# Mutating a minibinder against the repressor CzrA

The target is CzrA, a helix-turn-helix transcriptional repressor from Arachnia, or possibly one domain of it.

Target sequence: MDGVPAARISDYEPVSALFKALANPVRAAIVHLLSDRERTVGQLVEALGLPQPLVSQHLRVLRGALMVATRRQGQEIWYSVCDQHVAHILGDAMKHTQEGKHDHDH

Starting binder, 82 residues: SRIERLRAVEEELLALVDEYFASGGGSAEDVVERIRRRLAEIGDDDEEFYADLAQLLNQGSPENVRQFVRLYMESLIEQAEQ

Here is the predicted structure of the unmutated complex.
């Protein structure tokens, strides 16, 4: 006990769910785009270059995983990231994959 | 289990999508109706999904349609897990 901290596995379920929700390139891109500001579905569609039904369905997955929240303003629904730490984790993961790529290329 | 059944349904729907594109893009309405019947057998009925599916089939991107179907089924599986 003294040399090894105790760990409750259930404490890791929320972070596991976070990574499961991000295990898709489109969803990772959506979370990244939402990291600096709120956006509407139309803005995400424009940024991703994907059909609106596909973007909307990805957002439903993220919302069901409690990764994004919505706010109604006027006629628009605005999406945001629920947890600001996700943006940093995603950014670090992207940086890691690029460093690994450069290390093995060439 | 219900999750295993939903995963089997997902495989069936993806096969219908693959058949559509392999046939050179036959009738989008026909494949949507076949998918609707299969989902109705498991108690699912979402008119917005079928309208969106038809739109994506007519746009002719197999990967987009497959992803859309997988995502829809993932949402049903997650609802069943709750």
């Amino acid at each position: 006990m003294d040399g090894v901290p105790a760990a409750r596995i259930s404490d890791y379920e929320p972070v596991s769910a976070l990574f499961k929700a991000l295990a898709n390139p489109v969803r990772a891109a959506i979370v990244h785009l939402l990291s600096d500001r709120e956006r509407t579905v139309g803005q995400l569609v424009e940024a991703l270059g994907l059909p609106q039904p596909l973007v909307s369905q990805h957002l439903r997955v993220l919302r069901g995983a409690l990764m994004v929240a919505t706010r109604r303003q006027g006629q628009e629904i605005w999406y945001s990231v629920c947890d600001q730490h996700v943006a940093h984790i995603l950014g670090d993961a992207m940086k890691h994959t690029q460093e690994g790529k450069h290390d093995h290329d060439h | 289990s219900r999750i295993e059944r939903l995963r089997a349904v997902e495989e069936e729907l993806l096969a219908l999508v693959d058949e559509y594109f392999a046939s050179g893009g036959g009738s989008a309405e026909d494949v949507v109706e076949r998918i609707r019947r299969r989902l109705a057998e498991i108690g699912d009925d979402d008119e917005e999904f079928y309208a969106d599916l038809a739109q994506l089939l007519n746009q002719g991107s197999p990967e987009n349609v497959r992803q859309f179907v997988r995502l829809y089924m993932e949402s049903l599986i997650e609802q069943a897990e709750q």

The site runs from a target loop (G49, L50, P51) into a helix bearing nonpolar P53, L54 and V61 alongside polar S56, Q57, H58 and R60. Target K20 and R27, also helical, complete it.

Initially, binder helix 3 rests D52, Q55 and L56 against target P53, with L56 also reaching target P51. Helix 4 lays N64, F68 and L71 along target P53, L54, Q57 and H58, while loop residue D46 forms a salt bridge with target R60. Residues belong to the binder unless marked as the target's.

All structures and binding effects here are computed, so however believable, they remain unmeasured predictions. Each mutant is built on and compared with the incumbent, the best design so far.

## 1. D52G

D52G gives a large predicted gain and becomes the incumbent. Aspartate lies against target P53, whereas glycine only grazes it. The benefit may come from removing a carboxylate from beside a nonpolar ring that cannot replace its lost water.

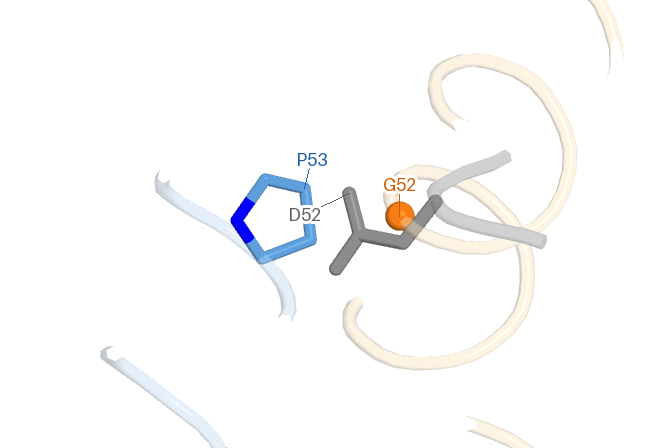
D52G beside target P53, with the old side chain gray, the new one orange and target residues blue. Throughout, dashed lines are the polar contacts of just the one model drawn; only those that persist from model to model count as bonds in the text.

## 2. F68W

With F68W, predicted binding is far weaker. Phenylalanine sits against target P53, L54 and Q57, but the tryptophan mutant cannot be placed reliably. The larger indole probably overfills this spot.

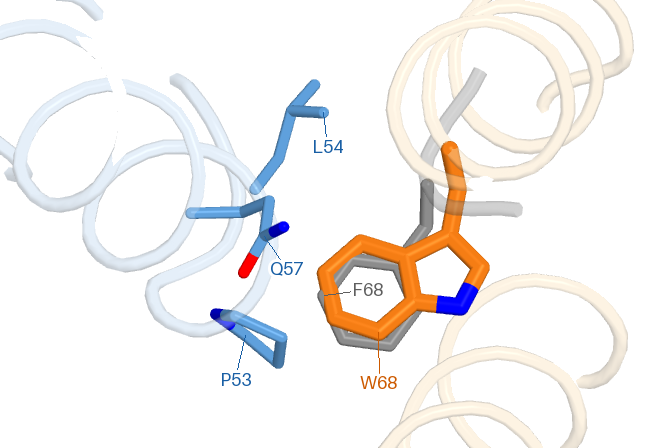
F68W with target P53, L54 and Q57.

## 3. E48R and L71S

Together, E48R and L71S cause a large predicted loss, leaving no dependable bound arrangement. In the incumbent, E48 skims target S56 and R60, and L71 leans on target Q57 and H58. Serine could forfeit that packing and arginine could repel target R60; the effects cannot be separated.

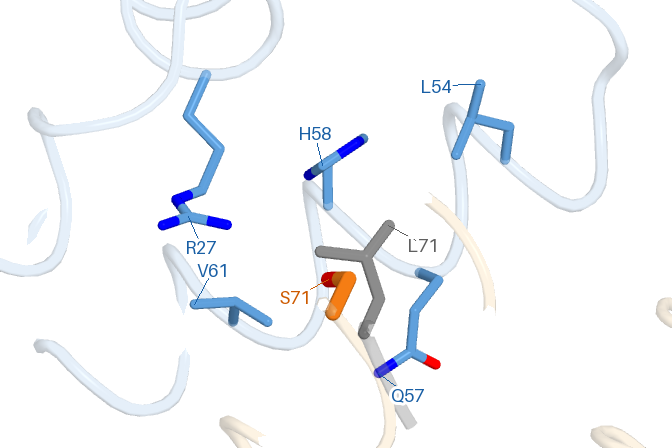
L71S with target R27, L54, Q57, H58 and V61.

## 4. D46W, G52Y and E78R

Combining D46W, G52Y and E78R makes predicted binding much weaker. The complex is uncertain, but there are three plausible problems. Tryptophan cannot keep the salt bridge to target R60, tyrosine adds bulk beside target P53, and arginine puts positive charge where E78 brushes target K20.

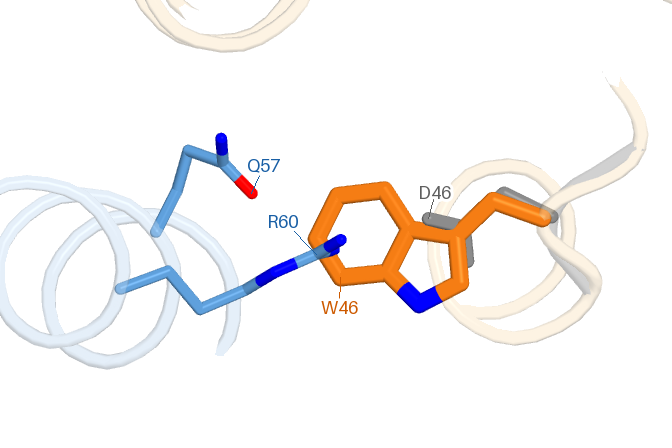
D46W laid onto the earlier design's pose, with target Q57 and R60.

## 5. E48T, Q55K and L56E

A large predicted loss follows E48T, Q55K and L56E, and no convincing pose emerges. E48 is peripheral, but Q55 and L56 cover target P53, and L56 also meets target P51. Charged groups presumably suit these proline rings poorly, especially in place of leucine.

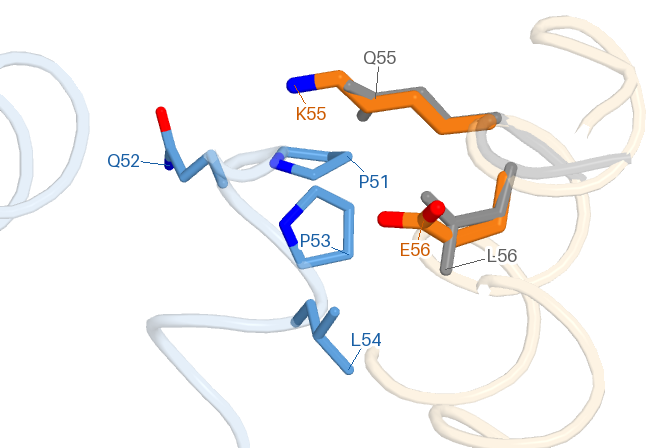
L56E and Q55K laid onto the earlier design's pose, with target P51, Q52, P53 and L54.

## 6. E48D and Y72E

For E48D with Y72E, predicted binding is weaker. Position 48 loses its faint touch on target S56 and R60. Y72 only brushes target Q57 and R60, whereas E72 forms a salt bridge with that arginine, and F68 gains a backbone hydrogen bond to target Q57. These seemingly helpful contacts do not explain the loss.

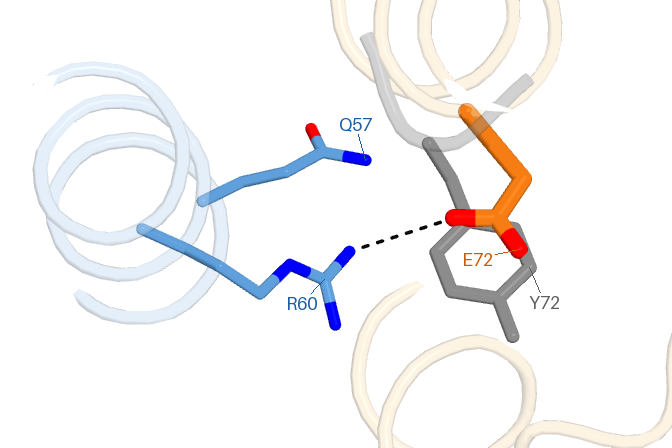
Y72E with target Q57 and R60.

## 7. L71H

On its own, L71H produces a large predicted loss. Leucine fits against target Q57 and H58; with histidine, the binder's placement is unclear. A nonpolar side chain apparently packs against these polar residues better than a rigid, polar ring does.

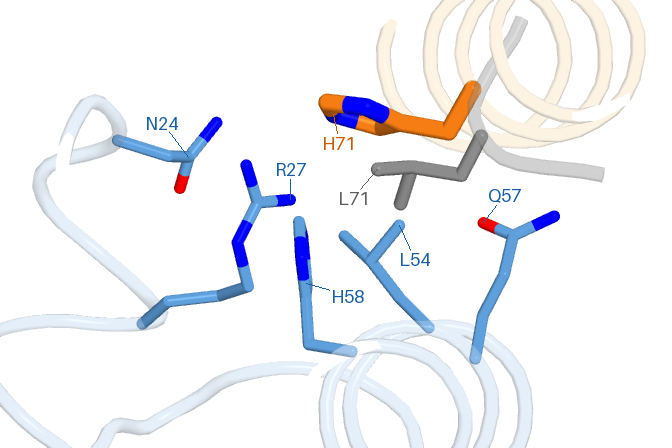
L71H with target N24, R27, L54, Q57 and H58.

## 8. L56M, N64M and F68N

The mutant carrying L56M, N64M and F68N is predicted to bind far more weakly and lacks a trustworthy pose. In the incumbent, these positions collectively cover target P51, P53, L54 and Q57. Replacing phenylalanine with small, polar asparagine is the likeliest cause, though either methionine may contribute.

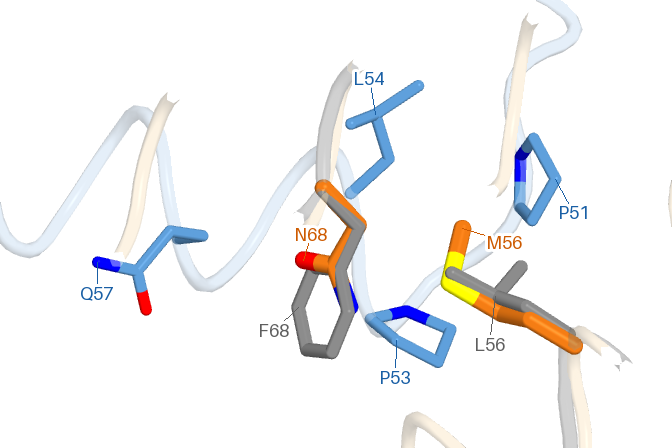
F68N and L56M laid onto the earlier design's pose, with target P51, P53, L54 and Q57.

## 9. F68V, L71S and Y72M

F68V, L71S and Y72M bring a large predicted loss, with the docking unresolved. F68 and L71 span target P53, L54, Q57 and H58, while Y72 makes only glancing contact. Shrinking both packing residues probably strips helix 4 of much of its contact surface.

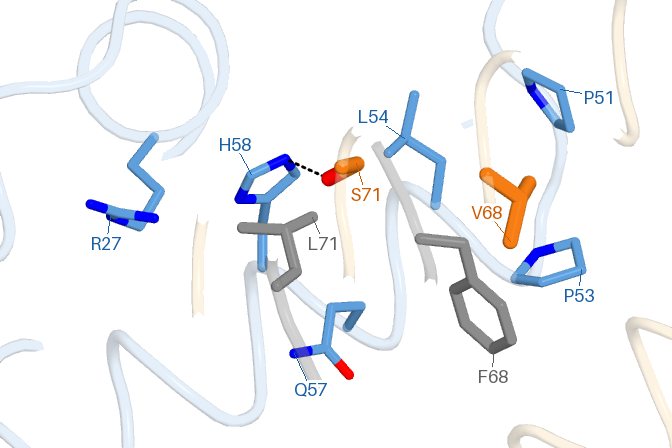
F68V and L71S with target R27, P51, P53, L54, Q57 and H58.

## 10. E48H, F68V and Y72S

Predicted binding is much weaker with E48H, F68V and Y72S. Although L71 remains, no reliable complex results. Since E48 and Y72 hardly reach the target, suspicion falls on valine, which may be too short to cover target P53, L54 and Q57.

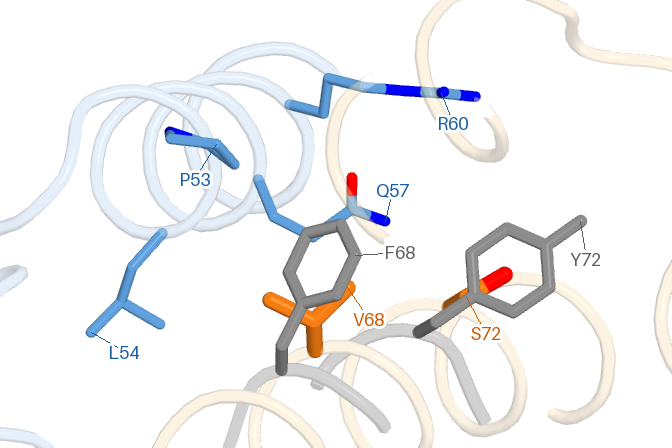
F68V and Y72S with target P53, L54, Q57 and R60.

## 11. Q55T, F68L and E78D

Q55T, F68L and E78D yield a predicted gain, and all three join G52 in the incumbent. Threonine keeps the contact with target P53, and leucine meets target P53, L54 and Q57 as phenylalanine does, so an aromatic ring is unnecessary. D78 turns a marginal approach to target K20 into a salt bridge. That could explain the gain, but no mutation is tested alone.

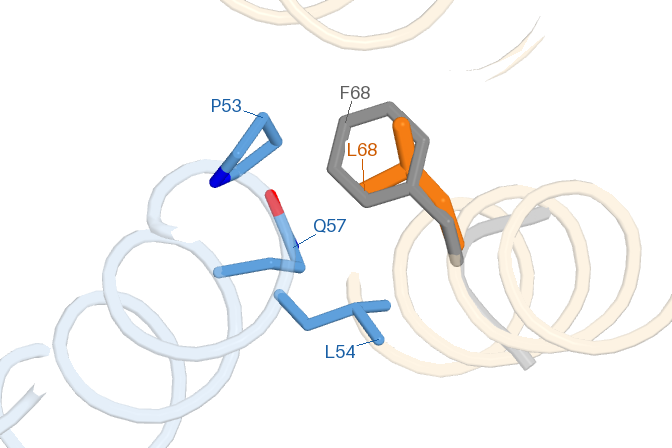
F68L with target P53, L54 and Q57.

## 12. D46W, Q67I and L71H

With D46W, Q67I and L71H, the predicted loss is large and the pose indeterminate. Tryptophan removes the charge paired with target R60, and histidine repeats a damaging substitution beside target Q57 and H58. Q67 scarcely reaches target L54, and isoleucine's effect there is unknown.

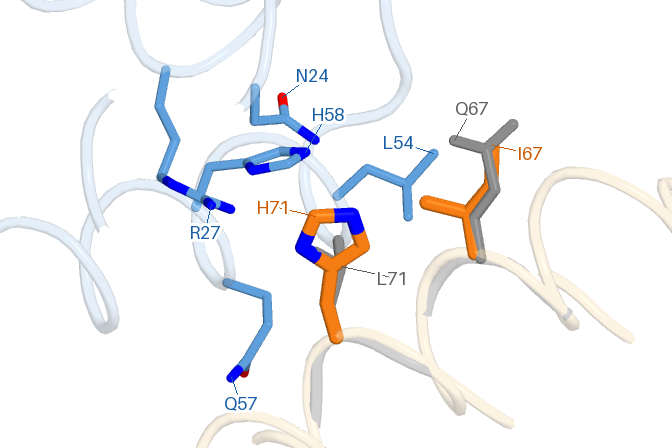
L71H and Q67I laid onto the earlier design's pose, with target N24, R27, L54, Q57 and H58.

## 13. L68T

L68T alone leaves predicted binding far weaker. Threonine loses leucine's contact with target P53 and merely grazes target L54 and Q57. N64 also loses its packing against target L54, although Y72 settles against target R60. Position 68 seems to need more nonpolar reach than threonine offers.

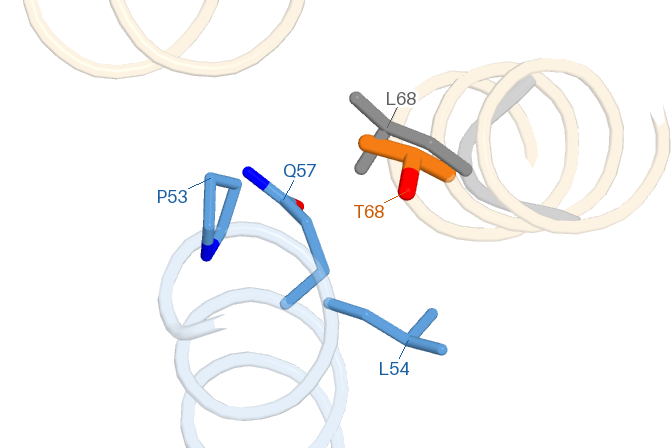
L68T with target P53, L54 and Q57.

## 14. L56I and D78I

Pairing L56I with D78I gives a large predicted loss. L56 touches target P51, P53 and L54, but isoleucine keeps only the last. I78 exchanges the salt bridge with target K20 for contact with target G64. New interactions of E74, S75 and Q82 with target R27, R60 and G64, respectively, apparently cannot offset the lost proline packing and charge pair.

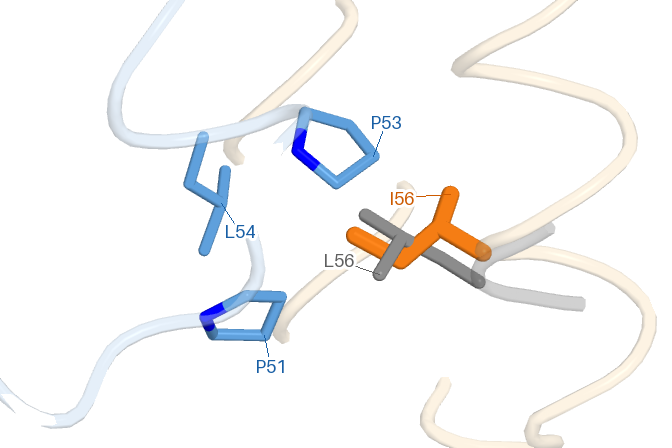
L56I with target P51, P53 and L54.

## 15. N64Y and S75D

Predicted binding is stronger with N64Y and S75D, and both enter the incumbent. Asparagine contacts target L54, while tyrosine extends over target L50 and P51 as well. S75 barely reaches target Q57 and V61, whereas D75 rests on that valine; meanwhile, Y72 loses its packing against target Q57. Broader nonpolar coverage by tyrosine is a reasonable explanation, though aspartate may share the credit.

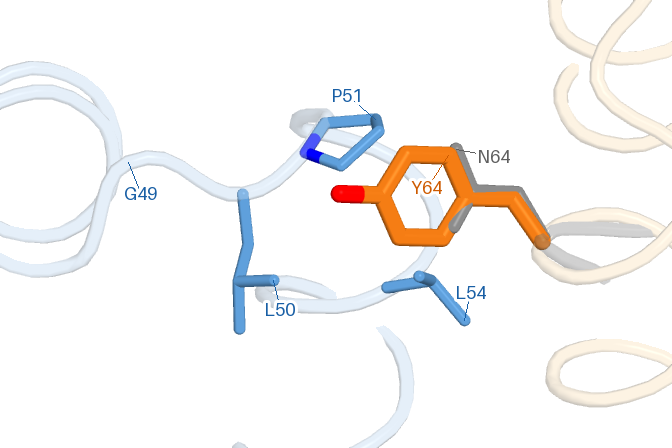
N64Y with target G49, L50, P51 and L54.

## 16. D46Y and Y72R

D46Y and Y72R result in a predicted loss. Y46 lies against target R60 without aspartate's salt bridge. Y72 just skims target Q57, but R72 brings positive charge close to target R60. D75 now pairs with that target arginine, seemingly without making up the difference.

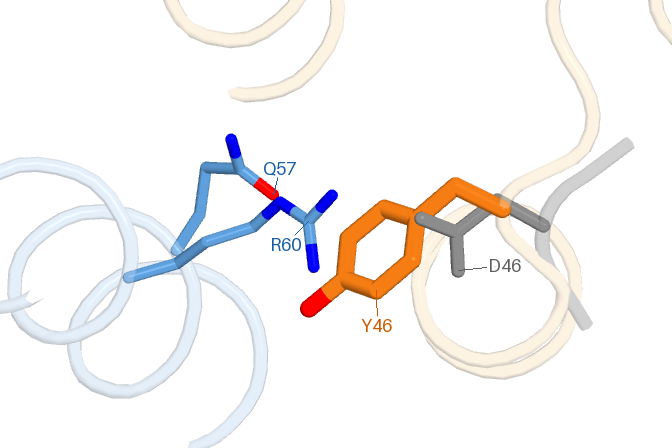
D46Y with target Q57 and R60.

## The resulting design and what CzrA wants

Mutant 15 is the best overall, carrying D52G, Q55T, N64Y, F68L, S75D and E78D. Its interface is confidently modelled, and predicted binding is far stronger than at the start.

Final sequence: SRIERLRAVEEELLALVDEYFASGGGSAEDVVERIRRRLAEIGDDDEEFYAGLATLLNQGSPEYVRQLVRLYMEDLIDQAEQ

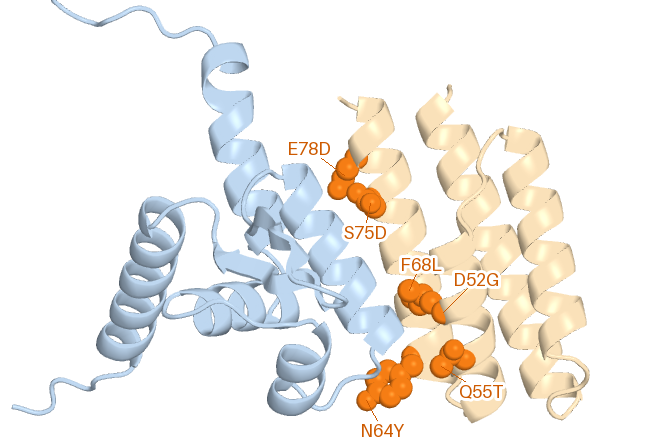
The final complex, with the target pale blue, the binder pale orange and side chains that differ from the start as orange spheres.

The predictions favor a closely fitted nonpolar core: L56 on target P51 and P53, L68 on target P53, L54 and Q57, and L71 on target Q57 and H58. Position 68 accepts leucine or phenylalanine, while tryptophan or threonine there, or histidine at 71, each causes a large predicted loss. Beside target P53, glycine is much preferred to aspartate at 52. T55 on the same proline, Y64 over the target loop and D75 on target V61 are supported only in combination.

Around this core, the predictions favor acidic side chains, with D46 pairing with target R60, and D78 and E81 with target K20. Combined mutations suggest avoiding charges against the target's prolines and positive groups near its basic residues. A new salt bridge is no guarantee, since several mutants acquire one and are still predicted to bind more weakly.